# Antibody Fv design against a clostridial ParB/Sulfiredoxin domain protein

The target was a ParB/Sulfiredoxin domain-containing protein from Clostridia, possibly a single domain of the full protein.

Target sequence: MELSGLKLSDIHPSQFYISLEKLRQVEKWFRPDDLSHFEPVPVKRLNGRIIFTDGHTRAFAAYRKGLAKIPLVWDEDELDWEAYQLCADACSSRGIHTISDLQDRVVDADVYQHLWNDWCDTLHEILALRRSRPSLYSDYNNNGDES

Starting Fv: VH: EVQLVQSGPELKKPGASVKVSCKASGYTFTTYDMNWVRQAPGQGLEWMGWINTGTGEPTYADDFKGRFVFSLDTSVSTAYLQISSLKAEDTAVYYCERTILDDNWGQGTLVTVSS VL: DIQVTQSPSSLSASVGDRVTITCITSTDEKKVINWYQQKPGKVPKLLISGKGILQPGVPSRFSGSGSGTDFTLTISSLQPEDVATYYCLQISKSLNTFGQGTKVEIK

This is the structural model for those sequences.
């Protein structure tokens, strides 16, 4: 898959709010006619979609300035892909399929904390609870969050 | 768009069996566990248990150990609830749902058990 | 056996009243509490997930709070469209458990 052919509209979000505070910080340095300081935005192919794994604010700032393409990089980290799949699906269920669908979801820091960060924390709490349940067939070690 | 579409209503006699289906679409079926919820007429919601869609391993709440069996056909993204030796008190609406944070409920399947 | 107790089992209030529904869990183990609304003849609808997160389209008059064993759903100003039965759901490593429900009516 060649990254140079991908447009912002080809990439699916994995978060459904943009922090106004973070956006203002990006806008202080972002210049749409000079991308030499633009760190490439990481993407991953997951369940037949290409998703943002980070950099939603930078991608949204670029979208607001009319860019169709930005520097991209394949995310090669070992991340919690189940959690990312759940986040991308949550975006889809809210009608969010591209970065442009976040236009009405730029919110202040307190709202961002409640509507996005707390949502993510709750997702991870539920996943940890699920992953800690005993298996009938195995003594396999439950990862991480033993309590 | 995530959808859970359940099979139609069932009218059964005591002692019979019923198999309710729940067909999922709009997501990777094996990523989300499938939950089953019962609601008898005029009564509250009861969580019956869940099935791990990746492994097929079911977990049942205590009141649903025995006559209730969860199963899957992953090739058609479908979960099943089978109830054997039906009793009048099994008359209820049965829901599938795949809640983690965002919940998606099937439309419900009314099972009526009467002589 | 894990139990989740809602109170009250039913209530009747006037439009504009503040309504509080309580969900008490039998243990203080780590858990997430979700709140559901079910209108007569309808599929249950998730209103609030853990940490008081409102679902899309849920009015800001709904809020959720609590920790440990005591959890609360509040409707700050009851509206006619809020007539429904409300359920809490405990999500824990043991099992998921619904409360018995609270029926809310308008006087």
């Amino acid at each position: 898959m060649e990254l140079s052919g991908l447009k912002l509209s080809d990439i699916h979000p994995s978060q459904f709010y943009i922090s106004l505070e973070k956006l203002r910080q990006v806008e202080k340095w972002f210049r749409p006619d000079d991308l030499s300081h633009f760190e490439p935005v990481p993407v991953k192919r997951l369940n037949g979609r290409i998703i943002f794994t980070d950099g939603h604010t930078r991608a949204f700032a670029a979208y607001r300035k009319g860019l169709a393409k930005i520097p991209l990089v394949w995310d090669e980290d070992e991340l919690d892909w189940e959690a990312y799949q759940l986040c991308a699906d949550a975006c889809s269920s809210r009608g969010i399929h591209t970065i442009s669908d976040l236009q009405d979801r730029v919110v202040d820091a307190d709202v961002y904390q409640h509507l996005w960060n707390d949502w993510c924390d709750t997702l991870h709490e539920i996943l940890a609870l699920r992953r800690s349940r005993p298996s009938l067939y195995s003594d396999y070690n439950n990862n991480g969050d033993e309590s | 768009e995530v959808q859970l579409v359940q099979s139609g209503p069932e009218l059964k006699k005591p002692g019979a069996s019923v198999k309710v289906s729940c067909k999922a679409s709009g997501y990777t079926f094996t990523t989300y566990d499938m939950n089953w919820v019962r609601q008898a007429p005029g009564q509250g919601l009861e969580w019956m248990g869940w099935i791990n869609t990746g492994t097929g391993e079911p977990t049942y709440a205590d009141d649903f150990k025995g006559r209730f069996v969860f199963s899957l056909d992953t090739s058609v993204s479908t979960a099943y609830l089978q109830i054997s030796s039906l009793k009048a008190e099994d008359t209820a609406v049965y829901y599938c749902e795949r809640t983690i944070l965002d919940d998606n409920w099937g439309q419900g399947t009314l099972v009526t058990v009467s002589s | 056996d894990i139990q989740v107790t809602q109170s009250p089992s039913s209530l009747s209030a006037s439009v504009g009243d503040r309504v509080t529904i309580t969900c008490i869990t039998s243990t203080d183990e780590k858990k997430v509490i979700n709140w559901y609304q079910q209108k007569p003849g309808k599929v249950p609808k998730l209103l609030i997930s853990g940490k008081g997160i409102l679902q899309p389209g849920v009015p800001s008059r709904f809020s959720g709070s609590g920790s440990g064993t005591d959890f609360t759903l509040t409707i700050s100003s009851l509206q006619p469209e809020d007539v429904a039965t409300y359920y809490c759901l405990q999500i824990s490593k043991s099992l998921n458990t619904f409360g018995q429900g609270t029926k809310v009516e308008i006087k």

The site was mostly helical, spanning Glu82 to Arg94 and His114 to Ser132, and extended into nearby loops, including Arg133 to Tyr137. Binder residues carry H: for the heavy chain or L: for the light chain, and unprefixed residues belong to the target. Numbering is sequential along each chain.

All structures and binding effects here came from computation, not experiment. Each round was made on the working design, the best so far, and compared with it.

## The Arg133 loop and adjoining helix

Round 1 combined H:Glu57Asp with L:Lys31Asn, and predicted binding was greatly reduced. H:Glu57 had packed against Leu136 and Tyr137 and hydrogen-bonded to the Leu136 backbone, while L:Lys31 had only grazed Leu129. The variant could not be placed reliably on the target, so its contacts offered no explanation. The starting Fv remained the working design.

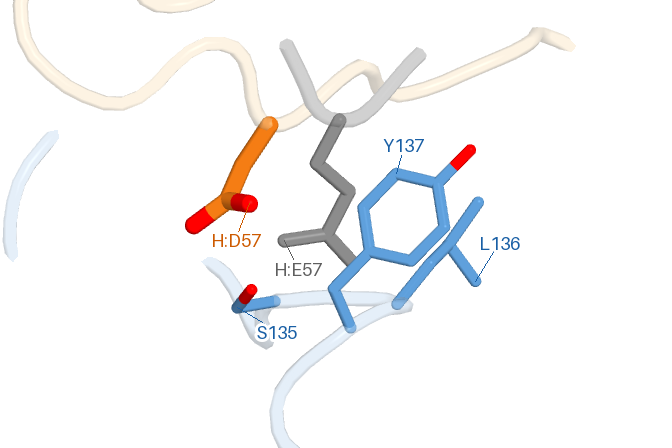
H:Glu57Asp beside Ser135, Leu136 and Tyr137, with the old side chain in gray, the new one in orange and target residues in blue. In every panel, a dashed line is a polar contact in that particular model; the description keeps to bonds found in a majority of the models.

Round 2, with L:Val32Met, L:Ser92Lys and L:Leu95Asp, was predicted to bind far more weakly and was discarded. L:Val32 had rested on Thr122 and Ile126, L:Ser92 had made a backbone hydrogen bond to Arg133, and L:Leu95 had brushed that arginine. Crowding by methionine or a lysine too near Arg133 were possible causes, but no dependable binding geometry emerged to test either.

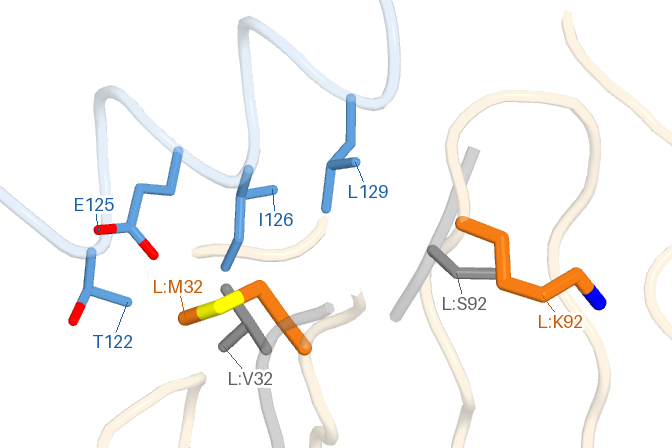
L:Val32Met and L:Ser92Lys with Thr122, Glu125, Ile126 and Leu129.

## CDR-H1, CDR-L2 and the two helical stretches

In round 3, H:Tyr32Leu was predicted to be helpful. The CDR-H1 tyrosine had packed on Leu86 and Asp89 and hydrogen-bonded to the latter. Leucine kept only the Leu86 contact, and H:Glu57 lost its packing on Tyr137. Lost contacts did not explain a gain, though a smaller aliphatic side chain may have fitted Leu86 better. This became the working design.

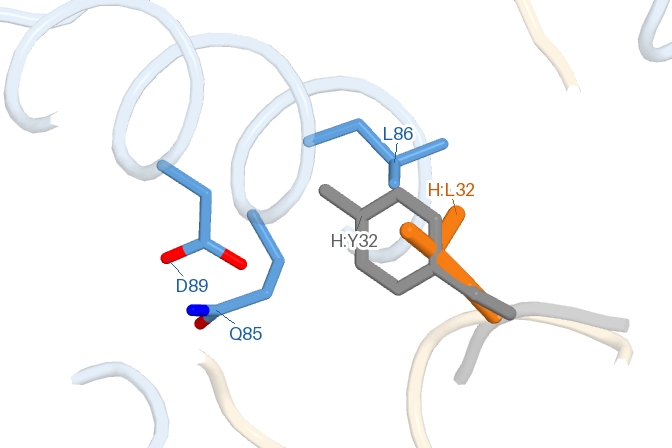
H:Tyr32Leu next to Gln85, Leu86 and Asp89.

L:Lys51Leu, in round 4, was expected to hurt. The CDR-L2 lysine had lain against Asp118 and formed a salt bridge with Asp121, whereas leucine found no lasting partner. The Fv shifted, bringing H:Thr28 onto Gln85 and Asp89 and taking H:Ile100 off Ile126. This acidic patch appeared to favor a positive charge, and the lysine stayed.

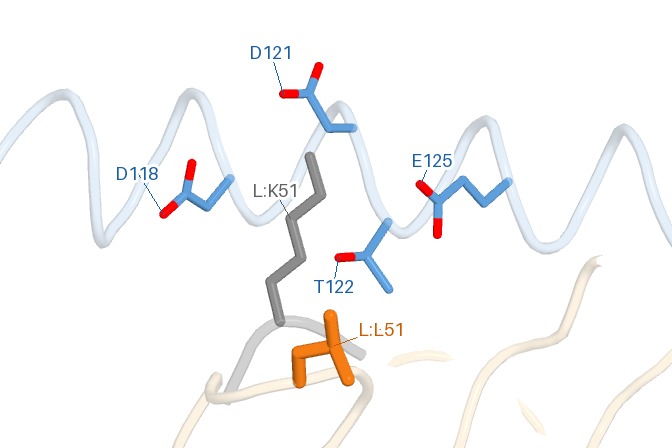
L:Lys51Leu facing Asp118, Asp121, Thr122 and Glu125.

Round 5 introduced H:Thr31Ser, L:Pro56Glu and L:Asn96Asp, and predicted binding improved. L:Pro56 had no stable contact in the working design, but glutamate formed salt bridges with Arg94 and Arg105, packed on Arg94 and hydrogen-bonded to Tyr17. L:Asp96 replaced a hydrogen bond to Arg133 with salt bridges to Arg130 and Arg133. H:Ser31 stayed peripheral, and L:Lys51 lost its packing on Asp118. Pairing acids with arginines was the likeliest source of the gain, although no mutation was tested alone. All three were carried forward.

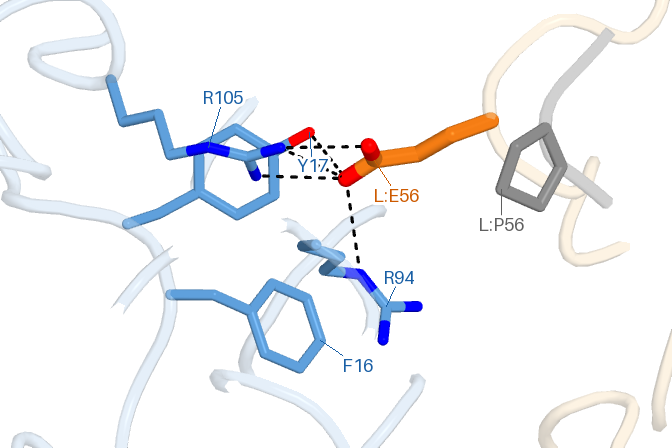
L:Pro56Glu among Phe16, Tyr17, Arg94 and Arg105.

Predicted binding was essentially unchanged in round 6 by H:Tyr27Val, H:Arg98His and L:Lys31Ile. H:Val27 packed on Asp89, which the tyrosine had hardly reached, but H:His98 gave up the arginine's salt bridge to it. L:Ile31 remained marginal at Leu129. Elsewhere, H:Asp33 gained a salt bridge to Arg130 and L:Lys30 one to Glu125, while H:Leu32 left Leu86. Gains and losses may have cancelled, and the set was not kept.

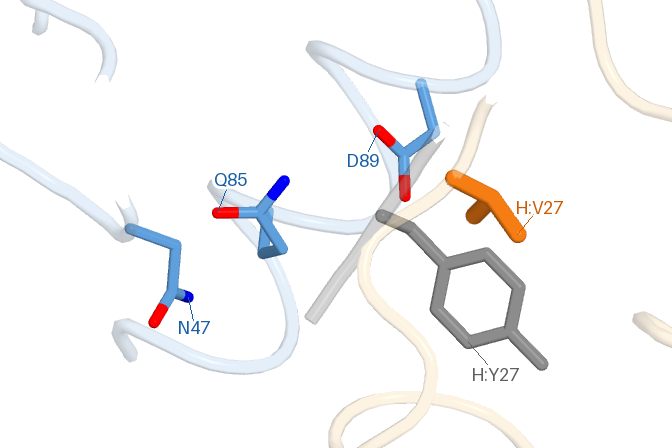
H:Tyr27Val near Asn47, Gln85 and Asp89.

## CDR-H3 and the arginine patches

The round 7 variant, H:Thr59Tyr with H:Ile100Leu, was predicted to bind more tightly. H:Ile100 had packed on Ile126, Leu127 and Arg130, whereas leucine spanned Leu86 and Ile126, linking the two helical stretches. Neither residue at H:59 engaged the target steadily. L:Lys51 returned to Asp118, and H:Thr28 left Asn47. Leucine's branching may have suited this hydrophobic surface better, though an indirect effect of the tyrosine was not excluded. Both joined the working design.

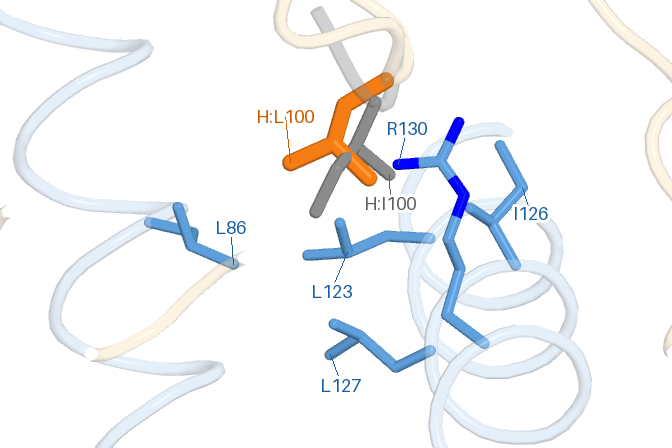
H:Ile100Leu with Leu86, Leu123, Ile126, Leu127 and Arg130.

Round 8 tested H:Asp33Ala, L:Lys93Arg and L:Ser94Gly, which together were predicted to be harmful. H:Asp33 had formed salt bridges with Arg130 and Arg133, and alanine made no steady contact. L:Arg93 packed on Ser132, which lysine had only skimmed, and L:Gly94 came lightly against Arg133. Removing the carboxylate was the most plausible cause, and the set was dropped.

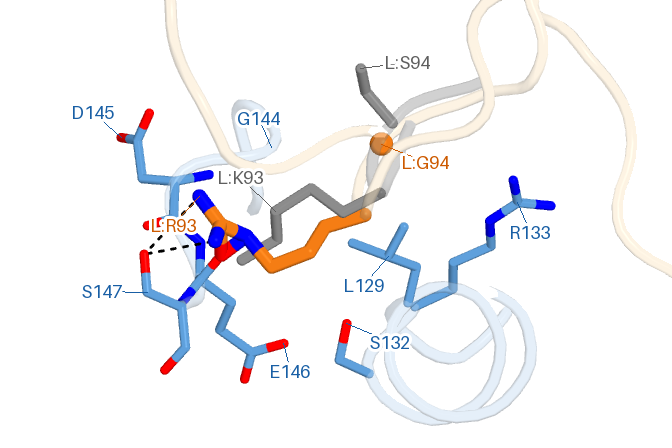
L:Lys93Arg and L:Ser94Gly near Leu129, Ser132, Arg133 and the target's C-terminal tail.

With H:Asp102Glu, L:Ser92Arg and L:Asp96Glu, round 9 was predicted to bind worse. Both glutamates preserved the aspartates' salt bridges. H:Glu102 also reached Ala90 and Ser93, L:Glu96 packed on Arg133, and L:Arg92 made a backbone hydrogen bond to it. H:Leu100 and L:Val32 gained packing, but L:Ile91 came off Ile126. The contacts did not clearly explain the decline, though longer side chains may have strained the fit. None was adopted.

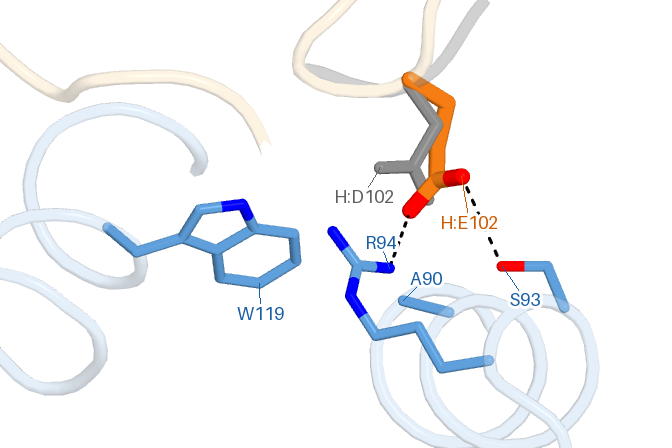
H:Asp102Glu beside Ala90, Ser93, Arg94 and Trp119.

## CDR-H2, CDR-H3 and CDR-L3 around the Arg130 region

Round 10 brought H:Asn52Val, H:Glu57Lys and L:Leu95Arg, and was predicted to be harmless, with no real gain. All three original residues had been barely in contact. H:Val52 now packed on Leu136, H:Lys57 paired with Asp139, L:Arg95 made a backbone hydrogen bond to Arg133, and H:Tyr59 settled on Ser135. Contacts with this possibly flexible loop seemed to count for little, and the working design stood.

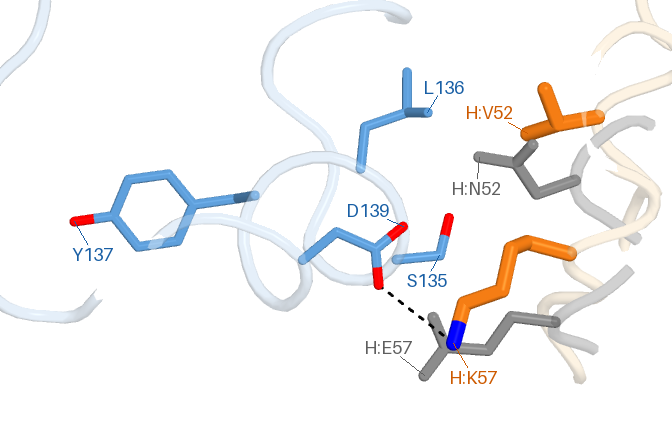
H:Glu57Lys and H:Asn52Val along Ser135, Leu136, Tyr137 and Asp139.

Predicted binding was reduced in round 11 by H:Asp33His, H:Leu100Ile and H:Asp102Gln. Histidine lost the salt bridges to Arg130 and Arg133, and isoleucine held Ile126 but not Leu86. Glutamine traded the Arg94 salt bridge for hydrogen bonds to Ser93, Arg94 and the Ala90 backbone, while L:Ile91 gained packing on Arg130. Neutral groups probably substituted poorly for the acids, although the reversal at H:100 could also have contributed. The variant was set aside.

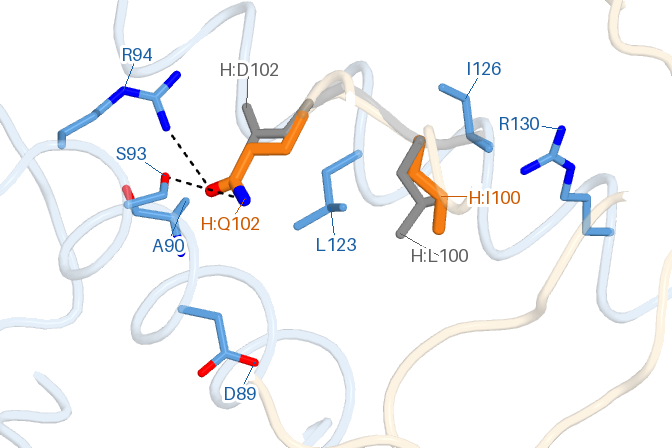
H:Leu100Ile and H:Asp102Gln with Ala90, Ser93, Arg94, Ile126 and Arg130.

In round 12, L:Lys93Arg plus L:Leu95Phe left predicted binding about the same. Arginine turned a glancing contact with Ser132 into packing and a hydrogen bond to its backbone. Phenylalanine, like leucine, scarcely met Arg133, and H:Glu57 packed on Leu136. These additions at the rim apparently mattered little and were not retained.

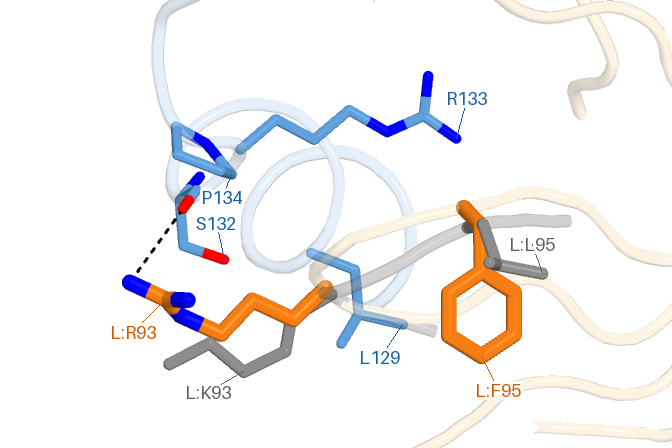
L:Lys93Arg and L:Leu95Phe beside Leu129, Ser132, Arg133 and Pro134.

Round 13 combined L:Gly50Leu, L:Ser92Ile and L:Leu95Gln, and was expected to hurt severely. L:Leu50 pressed on Thr122, which glycine had barely reached, and neighboring L:Lys51 lost its packing on Asp118. L:Ile92 and L:Gln95 stayed as marginal as their predecessors, while L:Ile91 gained Leu129. Bulk at the glycine may have disturbed CDR-L2, but the contacts did not account for so large a drop. The working design was unchanged.

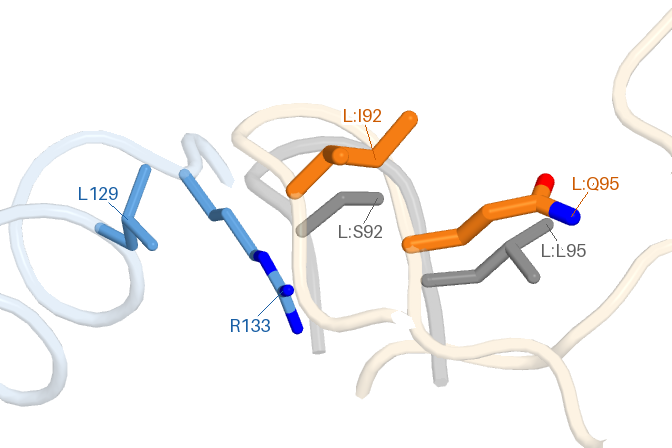
L:Ser92Ile and L:Leu95Gln near Leu129 and Arg133.

L:Lys93Arg alone, in round 14, was predicted to make little difference and was left out. Arginine again packed on Ser132, and H:Asp102 picked up contact with Ala90. This suggested that the round 8 decline had come from the accompanying mutations.

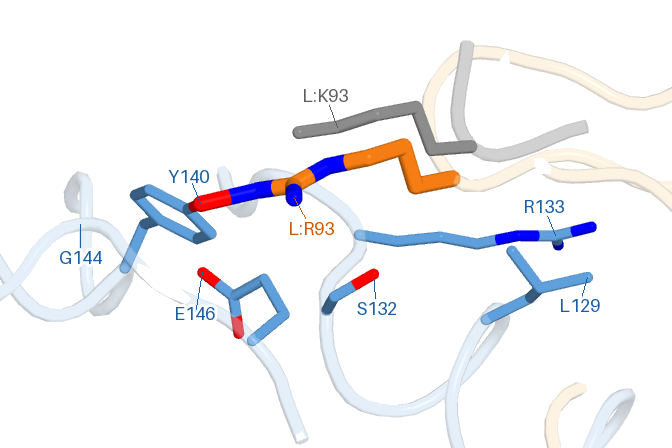
L:Lys93Arg with Leu129, Ser132, Arg133 and Tyr140.

Round 15 isolated L:Leu95Phe, and predicted binding was again about level. Either side chain only grazed Arg133, so the ring apparently had little to pack against. Leucine was retained.

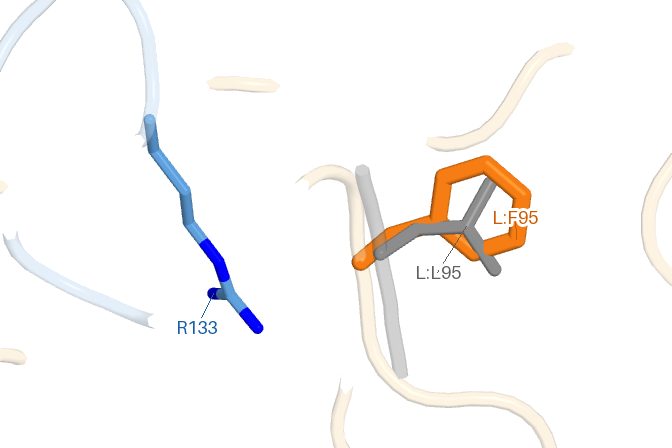
L:Leu95Phe next to Arg133.

## The resulting interface

The best design was that of round 7, carrying H:Thr31Ser, H:Tyr32Leu, H:Thr59Tyr, H:Ile100Leu, L:Pro56Glu and L:Asn96Asp. It was predicted to bind far better than the starting Fv, with moderate confidence in the modelled interface.

Final Fv: VH: EVQLVQSGPELKKPGASVKVSCKASGYTFTSLDMNWVRQAPGQGLEWMGWINTGTGEPYYADDFKGRFVFSLDTSVSTAYLQISSLKAEDTAVYYCERTLLDDNWGQGTLVTVSS VL: DIQVTQSPSSLSASVGDRVTITCITSTDEKKVINWYQQKPGKVPKLLISGKGILQEGVPSRFSGSGSGTDFTLTISSLQPEDVATYYCLQISKSLDTFGQGTKVEIK

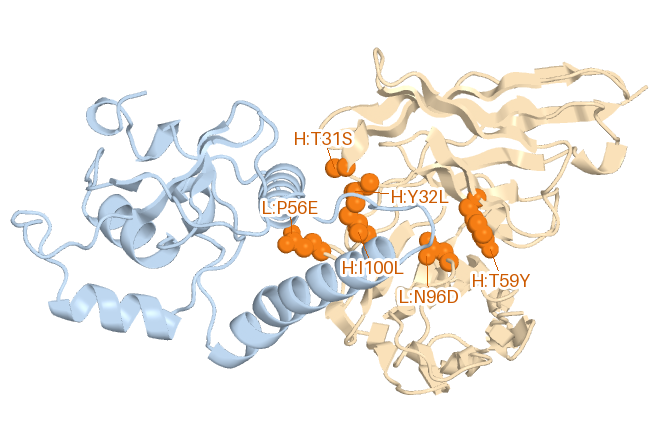
The whole final complex, with the target in pale blue, the binder in pale orange and side chains that differ from the start as orange spheres.

The predictions favored a hydrophobic center of aliphatic side chains. H:Leu32 and H:Leu100 covered Leu86, and H:Leu101 lay across Trp119, Thr122, Leu123 and Ile126. H:Leu100, L:Val32 and L:Ile91 also met Ile126, while L:Ile53 packed on Trp119 and H:Trp50 on Arg133 and Leu136.

Around that center, they favored complementary charges: aspartates at H:33 and L:96 for Arg130 and Arg133, aspartate at H:102 for Arg94, glutamate at L:56 for Arg94 and Arg105, and lysine at L:51 by Asp118 and Asp121.

The predictions argued against making L:51 hydrophobic. Less certainly, since these changes came in groups, they argued against neutralizing H:33 or H:102, lengthening the acids at H:102 and L:96, or enlarging L:32, L:50 and L:92. Extra contacts along the loop beyond Ser132 brought no predicted benefit.